Side-chain changes in a nanobody against an Arthrobacter solute-binding protein

The target is the solute-binding protein family 3/N-terminal domain-containing protein from Arthrobacter.

Target sequence: MRVYGEIVNGSQKTLILALAMLLLLSACGGNYPADPYGTLQRATGGSLRVGVAQNEPFTSVVGSRPSGLEVDLIREYAERIGAEVQWETDGEDDLMEELSHGELDVVIGGITEHTPWKTEVGLTNPYATTTNAGGEQEKHVLAIRKGENAFLMDLERFLEGKELPI

Starting nanobody, numbered sequentially rather than by an antibody scheme: QVKLEESGGGLVQAGRSLRLSCAASEHISSFHKSGWFRQAPGKERESVAVIYGRSGGTSYADSVKGRFTISRDNAKKTLYLQMNSLKPEDTAVYYCAAKVDITSSEYSWGQGTQVTVSS

Backbone model:
């Protein structure tokens, strides 16, 4: 765009530079990288990679497709963000290693807040509480890649709006 | 159908090294993940080391971390396991395995190769 006026002198150069600086500052506002790996942006309208460990009734890997309470939650969340889910079934330890390396976006399987993986992965706030046979309460979480805060917040917002049968 | 064939097993003294190879019918980097499992007599098969196709990242069982190294040569379609500082506890049949796609329900397995570590 042309500068203001046809005559450029010290005052106009200073004003033009000041205006350019202001425009640059305005353009940079609100650009905080909340997700170092961009999980929410990539998954929205794309693919959501989900690891499923066996733990009924939360998850079942018996049969040709995973099923269970947490599988249903993930399907609903994926539909909301326009994502196609790619399911991987394996043992929890292997899935959590994949998650920590960014090969998965979410791991589900009736994980509790006391998971030994809490220093290696990100955890949602508990979405449900159950009582085990010993009368102890267990708080259930979903696992995501550590540091993916925008994804975490979006997923947590979804979970807060759900009526859970537990 | 992916084919996997292990080689390089044998008898080795504790403290020594051994390198296992796995010849694959496809480039290793095209698999979602591939790796080495082992089964000792009377024990369940366990994961030893994994390499991920997309990232090239690796994961190891705690019992072998720092001693074993998984690697690949995609041009040769070969997966390797370098086993250093071997212990009698590493004695097992070692299996090469792969999941071709993230959605694969089953691993493809090799036939296994025996590794015996003598004290």
């Amino acid at each position: 765009m042309r500068v203001y006026g046809e005559i450029v002198n010290g005052s106009q150069k200073t004003l033009i530079l000041a205006l350019a600086m202001l425009l640059l500052l305005s353009a940079c506002g609100g650009n905080y990288p909340a997700d170092p790996y961009g999980t929410l942006q990539r998954a929205t309208g794309g693919s959501l990679r989900v690891g499923v460990a066996q733990n009924e009734p939360f998850t079942s890997v018996v049969g040709s497709r995973p099923s269970g309470l947490e599988v249903d939650l993930i399907r609903e969340y994926a539909e909301r963000i326009g994502a196609e889910v790619q399911w991987e079934t394996d043992g929890e330890d292997d899935l959590m290693e994949e998650l920590s390396h960014g090969e998965l976006d979410v791991v589900i399987g009736g994980i509790t807040e006391h998971t030994p993986w809490k220093t290696e992965v990100g955890l949602t706030n508990p979405y449900a509480t159950t009582t085990n046979a010993g009368g102890e309460q267990e708080k259930h979480v979903l696992a995501i890649r550590k540091g993916e805060n925008a994804f975490l917040m979006d997923l947590e917002r979804f979970l807060e709006g759900k009526e859970l049968p537990i | 159908q992916v084919k996997l064939e292990e080689s390089g097993g044998g008898l080795v003294q504790a403290g020594r090294s051994l390198r296992l190879s796995c010849a694959a019918s496809e480039h290793i980097s095209s698999f979602h993940k591939s790796g080495w499992f082992r089964q000792a007599p009377g024990k369940e098969r366990e994961s030893v080391a994994v390499i991920y196709g997309r990232s090239g990242g690796t994961s190891y069982a705690d019992s072998v971390k720092g001693r074993f190294t998984i690697s690949r040569d995609n041009a040769k379609k070969t997966l390797y396991l370098q086993m250093n500082s071997l212990k009698p506890e590493d004695t097992a049949v070692y299996y090469c395995a792969a999941k071709v796609d993230i959605t694969s329900s089953e691993y493809s397995w090799g036939q296994g190769t025996q590794v015996t570590v003598s004290s």

All structures and binding effects described here are computed predictions, not experimental measurements.

The first design, Tyr52His/Thr58Arg/Ser59Thr in CDR2, is expected to be a much weaker binder than the starting nanobody, our initial template. In the template, Tyr52 packs against target Glu98, His101 and Glu103, the backbone of Thr58 hydrogen-bonds to target His101, and Ser59 hydrogen-bonds to target Glu97 and His101. The variant has no reliable pose, so its contacts cannot be read. A smaller ring at 52 may cover this patch less well, but the changes cannot be separated.

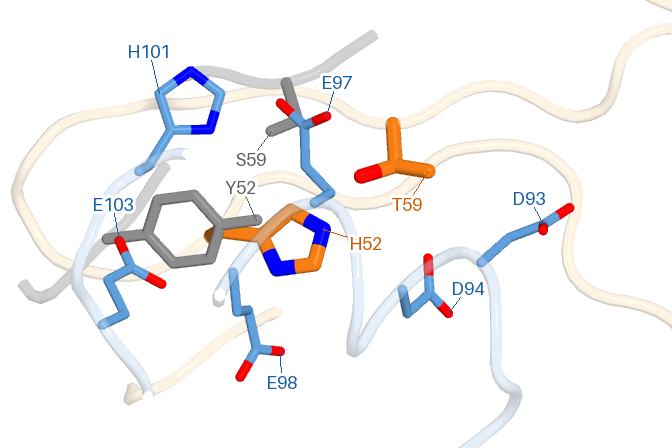
Tyr52His and Ser59Thr near target Glu97, Glu98, His101 and Glu103, with old side chains gray, new ones orange and target residues blue. Here and below, any dashes link polar atoms that lie close in one sampled model; the description keeps to bonds found in a majority of the models.

Phe31Leu/Ser55Thr/Thr103Trp is predicted to be severely damaging. Phe31 in CDR1 has no steady target contact, Ser55 in CDR2 hydrogen-bonds to target Glu103, and Thr103 in CDR3 only grazes target Trp87. Threonine keeps the hydroxyl at 55 but adds a methyl group, and tryptophan adds considerable bulk beside a target strand. Either could cause crowding, though no dependable pose emerges to show it.

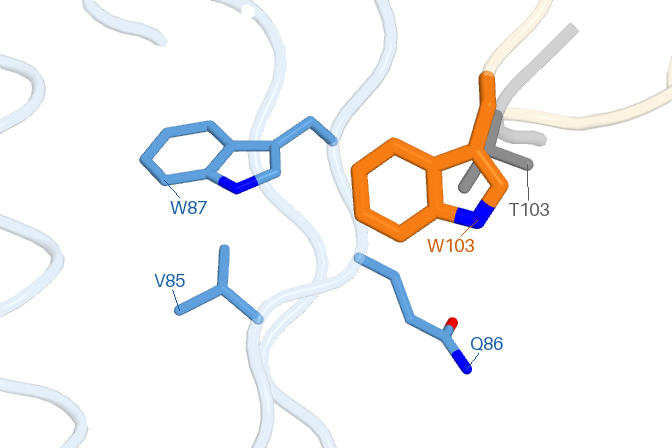
Thr103Trp beside target Val85, Gln86 and Trp87.

Tyr52His/Arg54Lys/Ser55Ala ranks far worse than the template. Arg54 in CDR2 forms a salt bridge with target Glu103 while lying close to the like-charged target Arg49. Lysine preserves that charge, but alanine removes the hydroxyl at 55 and histidine shrinks the ring at 52. The complex is no longer modelled with confidence, perhaps because all these changes disturb the hold on target Glu103.

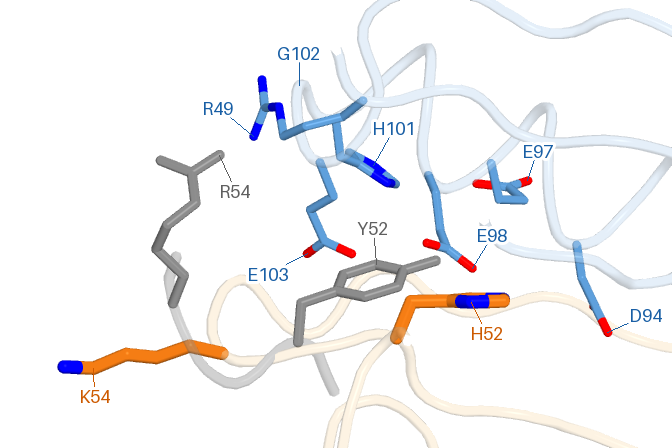
Tyr52His and Arg54Lys with target Arg49, Glu98, His101 and Glu103.

Tyr52Ala/Ser55Gly is expected to reduce affinity sharply. It removes both the ring that lies against the target helix at Glu98 and His101 and the hydroxyl that reaches target Glu103. No convincing pose remains, which suggests that at least one of these groups helps seat CDR2.

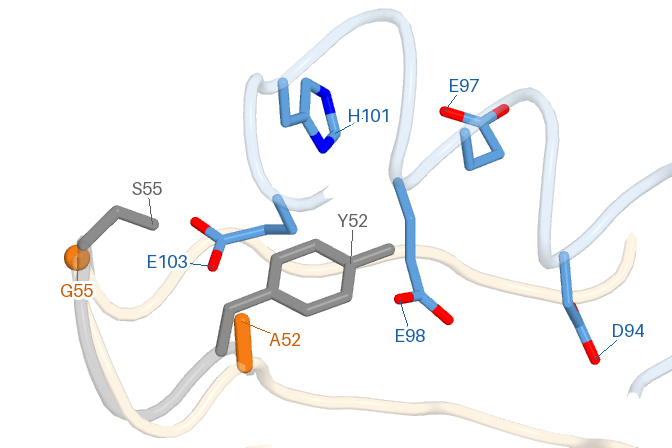
Tyr52Ala and Ser55Gly near target Glu98, His101 and Glu103.

Ser59Thr/Thr103Glu is predicted to be advantageous. Thr59 still packs on target Glu97 and hydrogen-bonds to target His101, although the hydrogen bond to Glu97 is gone. Where threonine only brushed the target, the binder's longer Glu103 packs against target Gln86 and Trp87 and hydrogen-bonds to the Trp87 backbone. Binder Lys99 in CDR3 also gains a salt bridge with target Glu88, and Ser55 a backbone hydrogen bond to target Glu103. The better reach at 103 is a plausible explanation, but neither change is tested alone. Both enter the template.

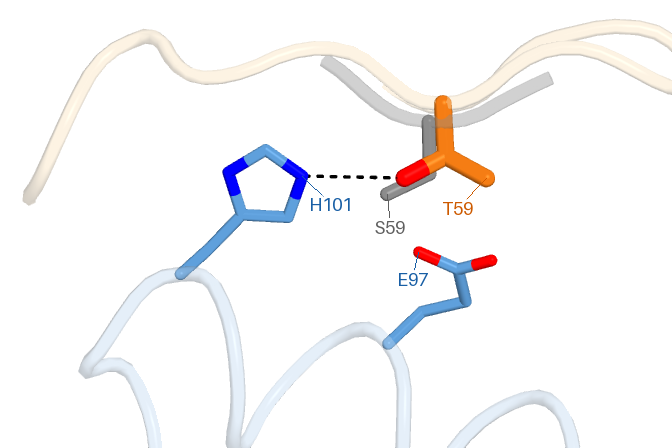
Ser59Thr beside target Glu97 and His101.

With Tyr52Trp/Thr59Val/Glu103Met, the nanobody is expected to be a far weaker binder than this new template. Valine has threonine's shape without the hydroxyl that bonds to target His101. Methionine is long like glutamate but a poor partner for the target Trp87 backbone, and tryptophan enlarges the ring at 52. No trustworthy pose is found, and either lost hydrogen bonds or extra bulk could be responsible.

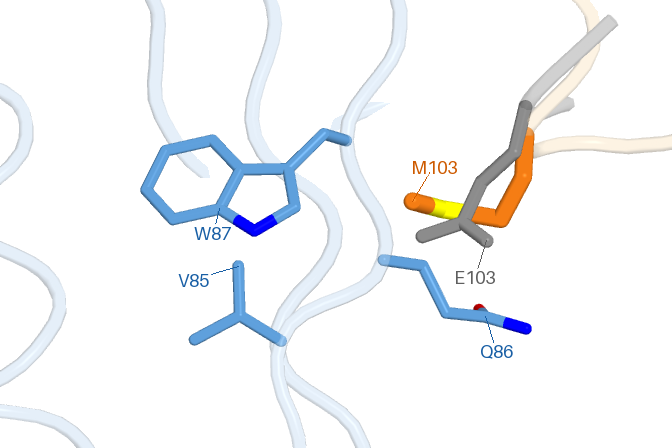
Glu103Met, laid onto the template's pose, beside target Val85, Gln86 and Trp87.

Ile102Leu/Tyr107Arg, both in CDR3, is expected to hurt considerably. Ile102 packs on target Arg49, Gln86 and Glu88, whereas Leu102 keeps only Glu88 and pairs its backbone with that of target Thr89. Arg107 forms salt bridges with target Asp90 and Asp94, where the template's tyrosine only skims Asp90. However, the whole pose shifts. In CDR1, His32 loses its hydrogen bond to target Glu98 and Lys33 its packing there, while Tyr52 comes off target His101. The new salt bridges apparently do not make up for this loosening along the helix.

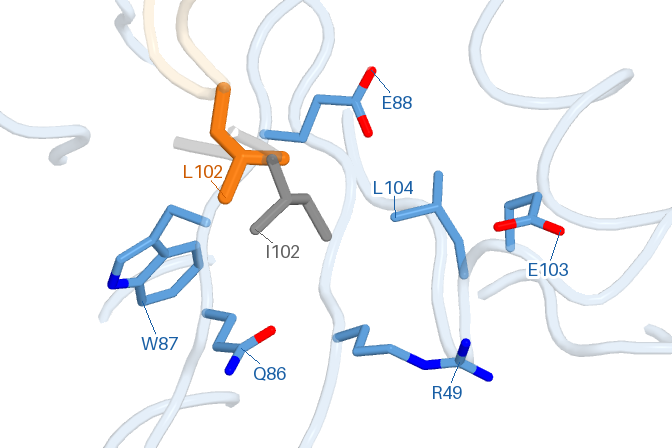
Ile102Leu with target Arg49, Gln86, Trp87 and Glu88.

Ile102Leu/Ser105Pro/Tyr107Arg is expected to enhance affinity. This time the pose holds. Leu102 packs on target Arg49, Gln86, Trp87 and Glu88, adding Trp87 to what isoleucine covers, and Arg107 forms a salt bridge with target Asp90. Binder Arg54 no longer sits close to target Arg49, though Ser55 loses its backbone hydrogen bond.

Only Ser105Pro distinguishes this design from the previous one, so it makes the difference in this setting, even though neither serine nor proline has a steady target contact. Proline restricts the backbone and may hold CDR3 in a shape that lets leucine and arginine fit without displacing the nanobody. All three changes join the template.

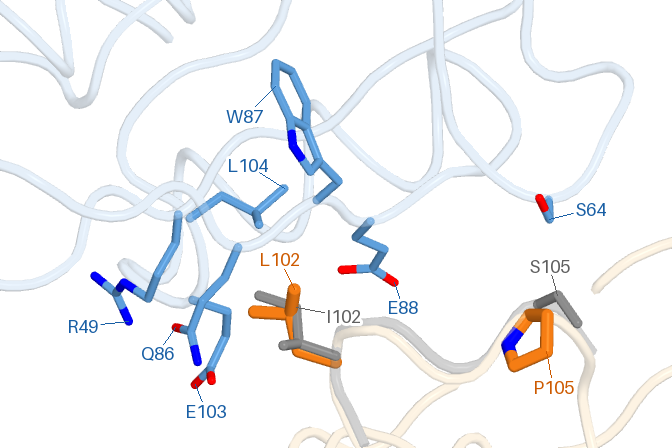
Ile102Leu and Ser105Pro with target Arg49, Gln86, Trp87 and Glu88.

His32Asn/Gly57Leu/Glu103His ranks much worse than the updated template and yields no reliable pose. His32 hydrogen-bonds to target Glu88 and Glu98, linking strand and helix, and asparagine may not span that gap. Leucine adds bulk in CDR2 where Gly57 lightly touches target His101, and histidine at 103 may not reproduce glutamate's bond to the target Trp87 backbone.

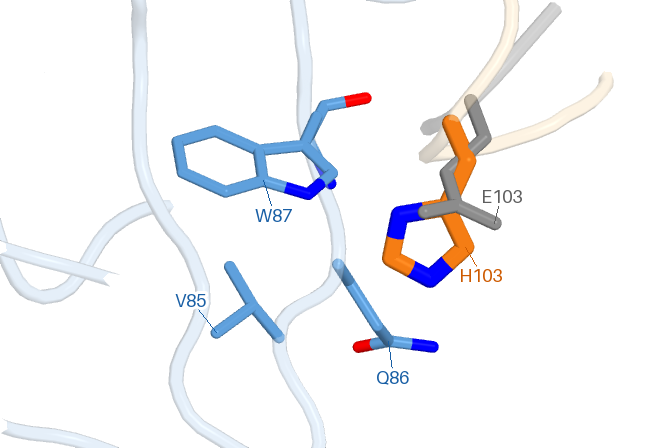
Glu103His, placed on the template's pose, near target Val85, Gln86 and Trp87.

For His32Asn/Lys99Thr, the prediction is a large loss of affinity. Lys99 makes a salt bridge with target Glu88 and a hydrogen bond to the target Thr89 backbone, and threonine is both uncharged and much shorter. Since His32 also holds Glu88, these changes probably undermine the same acidic anchor, though the pose is too uncertain to confirm it.

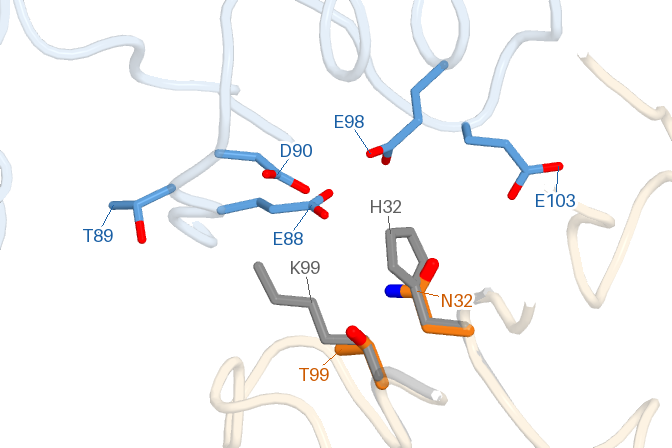
His32Asn and Lys99Thr, overlaid on the template's pose, near target Glu88, Thr89, Asp90 and Glu98.

Leu102Ile/Glu103Thr/Arg107Tyr restores three starting residues and is predicted to be strongly damaging. Ile102 touches target Leu104 but gives up Trp87, Thr103 only grazes Trp87, and Tyr107 makes no salt bridge with target Asp90. Binder Lys99 also loses its salt bridge with target Glu88. Pro105 is still present, so it appears useful in combination with its neighbors rather than sufficient by itself.

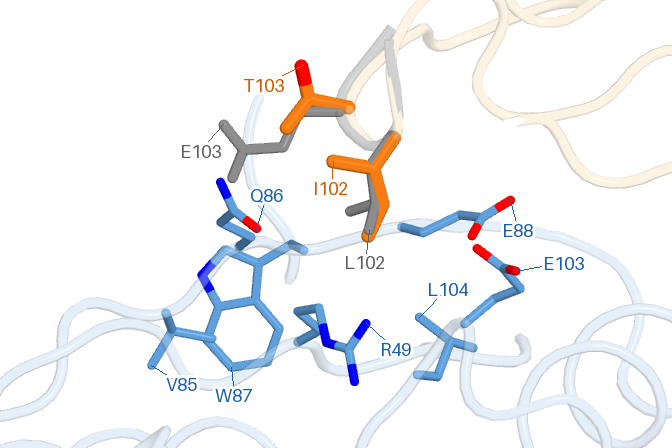
Leu102Ile and Glu103Thr with target Arg49, Gln86, Trp87, Glu88 and Leu104.

Leu102Arg/Arg107Ala is expected to be a much weaker binder, and its placement on the target is unresolved. Arginine at 102 would bring positive charge to a packing site bordered by target Arg49, while alanine at 107 cannot pair with target Asp90. The target face is largely acidic, but the position of a positive charge probably still matters.

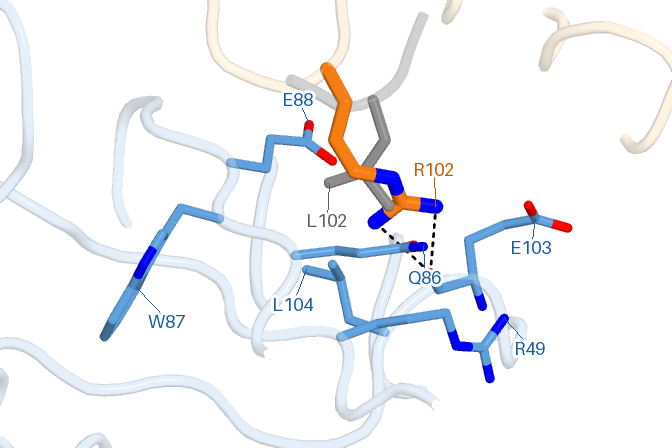
Leu102Arg near target Arg49, Gln86, Trp87 and Glu88.

His32Arg/Lys33Arg/Thr59Lys ranks far worse despite forming new salt bridges. Arg32 pairs with target Glu88, Glu98 and Glu103. Arg33 keeps lysine's salt bridges to target Glu88, Asp90 and Glu98 and adds Asp94, while Lys59 pairs with target Glu97. Meanwhile, binder Lys99 loses its bridge to Glu88, and Leu102 comes away from target Arg49 and Gln86. The larger cations may compete for the same carboxylates and disturb CDR3. Exposed salt bridges also cost desolvation, so more of them need not mean tighter binding.

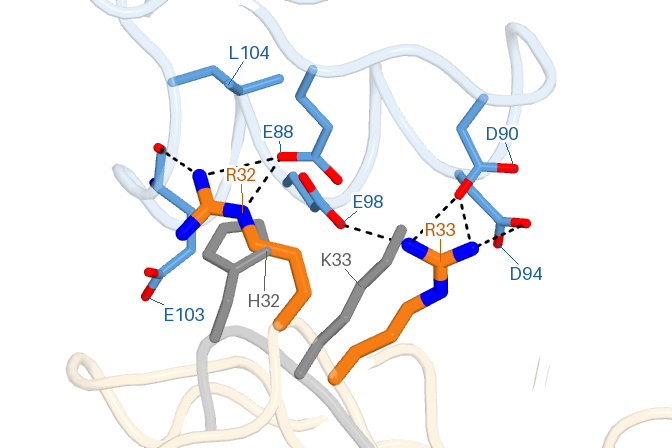
Lys33Arg and His32Arg among target Glu88, Asp90, Asp94, Glu98 and Glu103.

Tyr52Lys/Ser55Ala/Leu102Ile is expected to hurt greatly. Lysine could complement the nearby target glutamates, but it lacks tyrosine's broad packing face. Alanine cannot hydrogen-bond to target Glu103 through its side chain, and isoleucine alters the shape presented to the target strand. With no credible pose, the loss cannot be assigned to either loop.

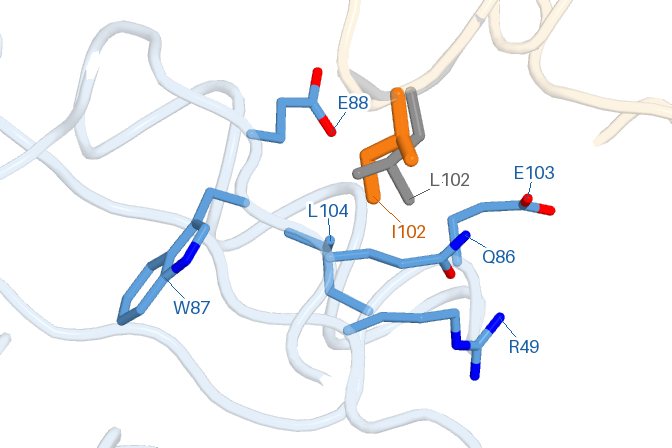
Leu102Ile, set onto the template's pose, near target Arg49, Gln86, Trp87 and Glu88.

Leu102Ile/Glu103Thr is expected to reduce affinity substantially, even with Arg107 retained. The pose shifts, with Ile102 packing only on target Glu88 and both new residues making backbone hydrogen bonds to target Thr89. Binder His32 loses target Glu98, Tyr52 loses His101, and Ser55 loses target Glu103. This resembles the displacement seen with Ile102Leu/Tyr107Arg and suggests that leucine and glutamate, together with Pro105, keep CDR3 aligned along the strand.

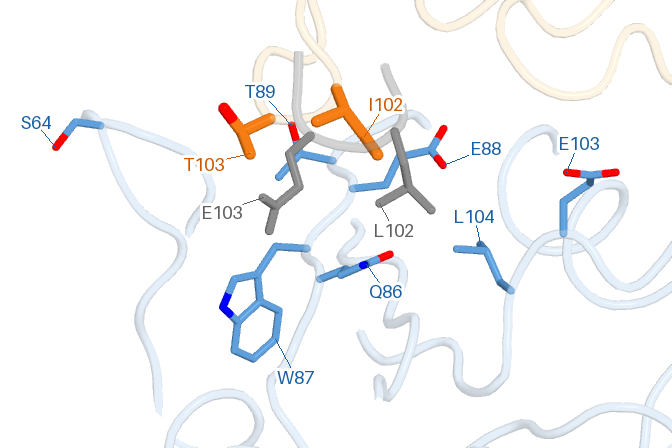
Leu102Ile and Glu103Thr with target Gln86, Trp87, Glu88 and Thr89.

Lys33His/Tyr52Gln/Ser55Asp is predicted to be very damaging and gives no dependable pose. Histidine is shorter than lysine and mostly neutral, making it a poor substitute amid target Glu88, Asp90 and Glu98. Glutamine removes the ring at 52, and aspartate at 55 would face the like-charged target Glu103. Each is a plausible contributor.

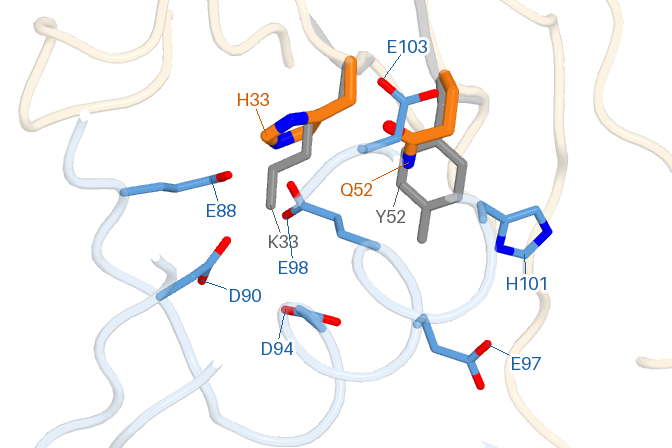
Tyr52Gln and Lys33His, superimposed on the template's pose, near target Glu88, Asp90, Glu98, His101 and Glu103.

Tyr52Pro/Leu102Thr/Glu103Asp likewise ranks much worse, with no settled pose. Proline removes the aromatic surface and constrains CDR2, while threonine offers less nonpolar surface than leucine. Aspartate keeps the charge at binder position 103 but is a carbon shorter, so it may fall short of the target Trp87 backbone.

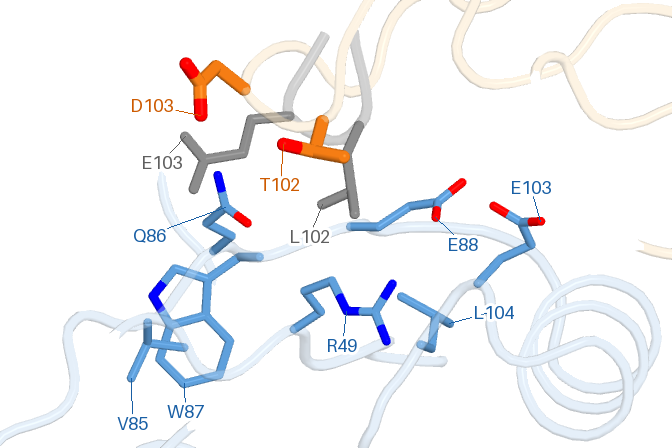
Leu102Thr and Glu103Asp, laid over the template's pose, near target Arg49, Gln86, Trp87 and Glu88.

His32Pro/Leu102Met/Glu103Arg is expected to be a far weaker binder. Pro32 has no steady contact, forfeiting the hydrogen bonds to target Glu88 and Glu98. Met102 packs only on Glu88, Arg103 packs on target Trp87, and both make backbone hydrogen bonds to target Thr89 in a shifted pose. Binder Tyr52 leaves target His101, Thr59 leaves Glu97, and Lys99 loses its bridge to Glu88. Binder Asp62 also approaches the like-charged target Glu97. Once again, CDR3 pairing with Thr89 accompanies a poorer fit on the helix.

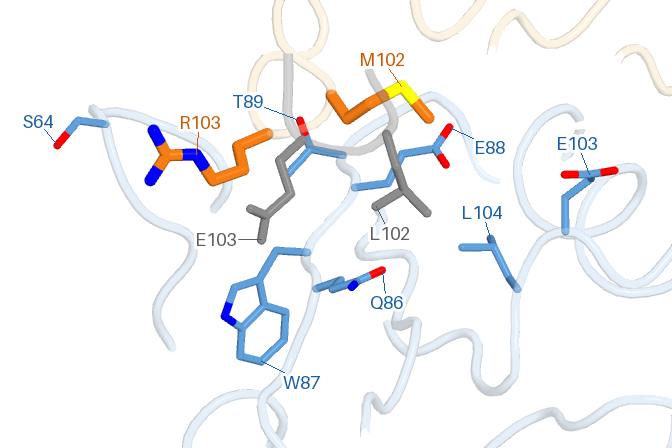
Leu102Met and Glu103Arg with target Gln86, Trp87, Glu88 and Thr89.

The best design overall is the template carrying Ser59Thr/Ile102Leu/Thr103Glu/Ser105Pro/Tyr107Arg. It ranks far better than the starting nanobody, and its interface is predicted with moderate confidence.

Final sequence: QVKLEESGGGLVQAGRSLRLSCAASEHISSFHKSGWFRQAPGKERESVAVIYGRSGGTTYADSVKGRFTISRDNAKKTLYLQMNSLKPEDTAVYYCAAKVDLESPERSWGQGTQVTVSS

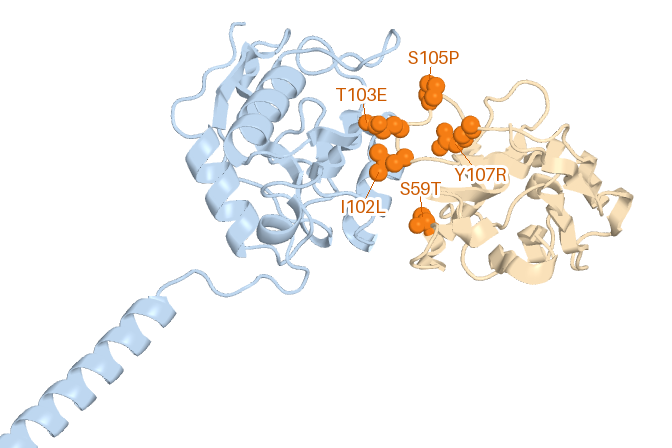
The final complex, with the target pale blue, the binder pale orange and side chains that differ from the start shown as orange spheres.

The predictions favor a binder that holds the target's Gln86 to Thr89 strand and its neighboring helix together. The acidic cluster of target Glu88, Asp90 and Glu98 suits a hydrogen-bonding histidine at binder position 32, lysines at 33 and 99, and arginine at 107. Along the strand, the preferred combination is leucine at 102 for packing, glutamate at 103 to reach the target Trp87 backbone, and proline at 105, probably to shape the loop. On the helix side, the models favor tyrosine at 52 against target Glu98 and His101, serine at 55 bonded to target Glu103, and a small residue such as threonine at 59 against target Glu97.

They disfavor replacing Tyr52 or Ser55, crowding the acidic patch with larger cations, and CDR3 combinations that slide toward target Thr89 at the expense of helix contacts. Because the changes come in groups, these preferences are firmer for combinations than for any single residue.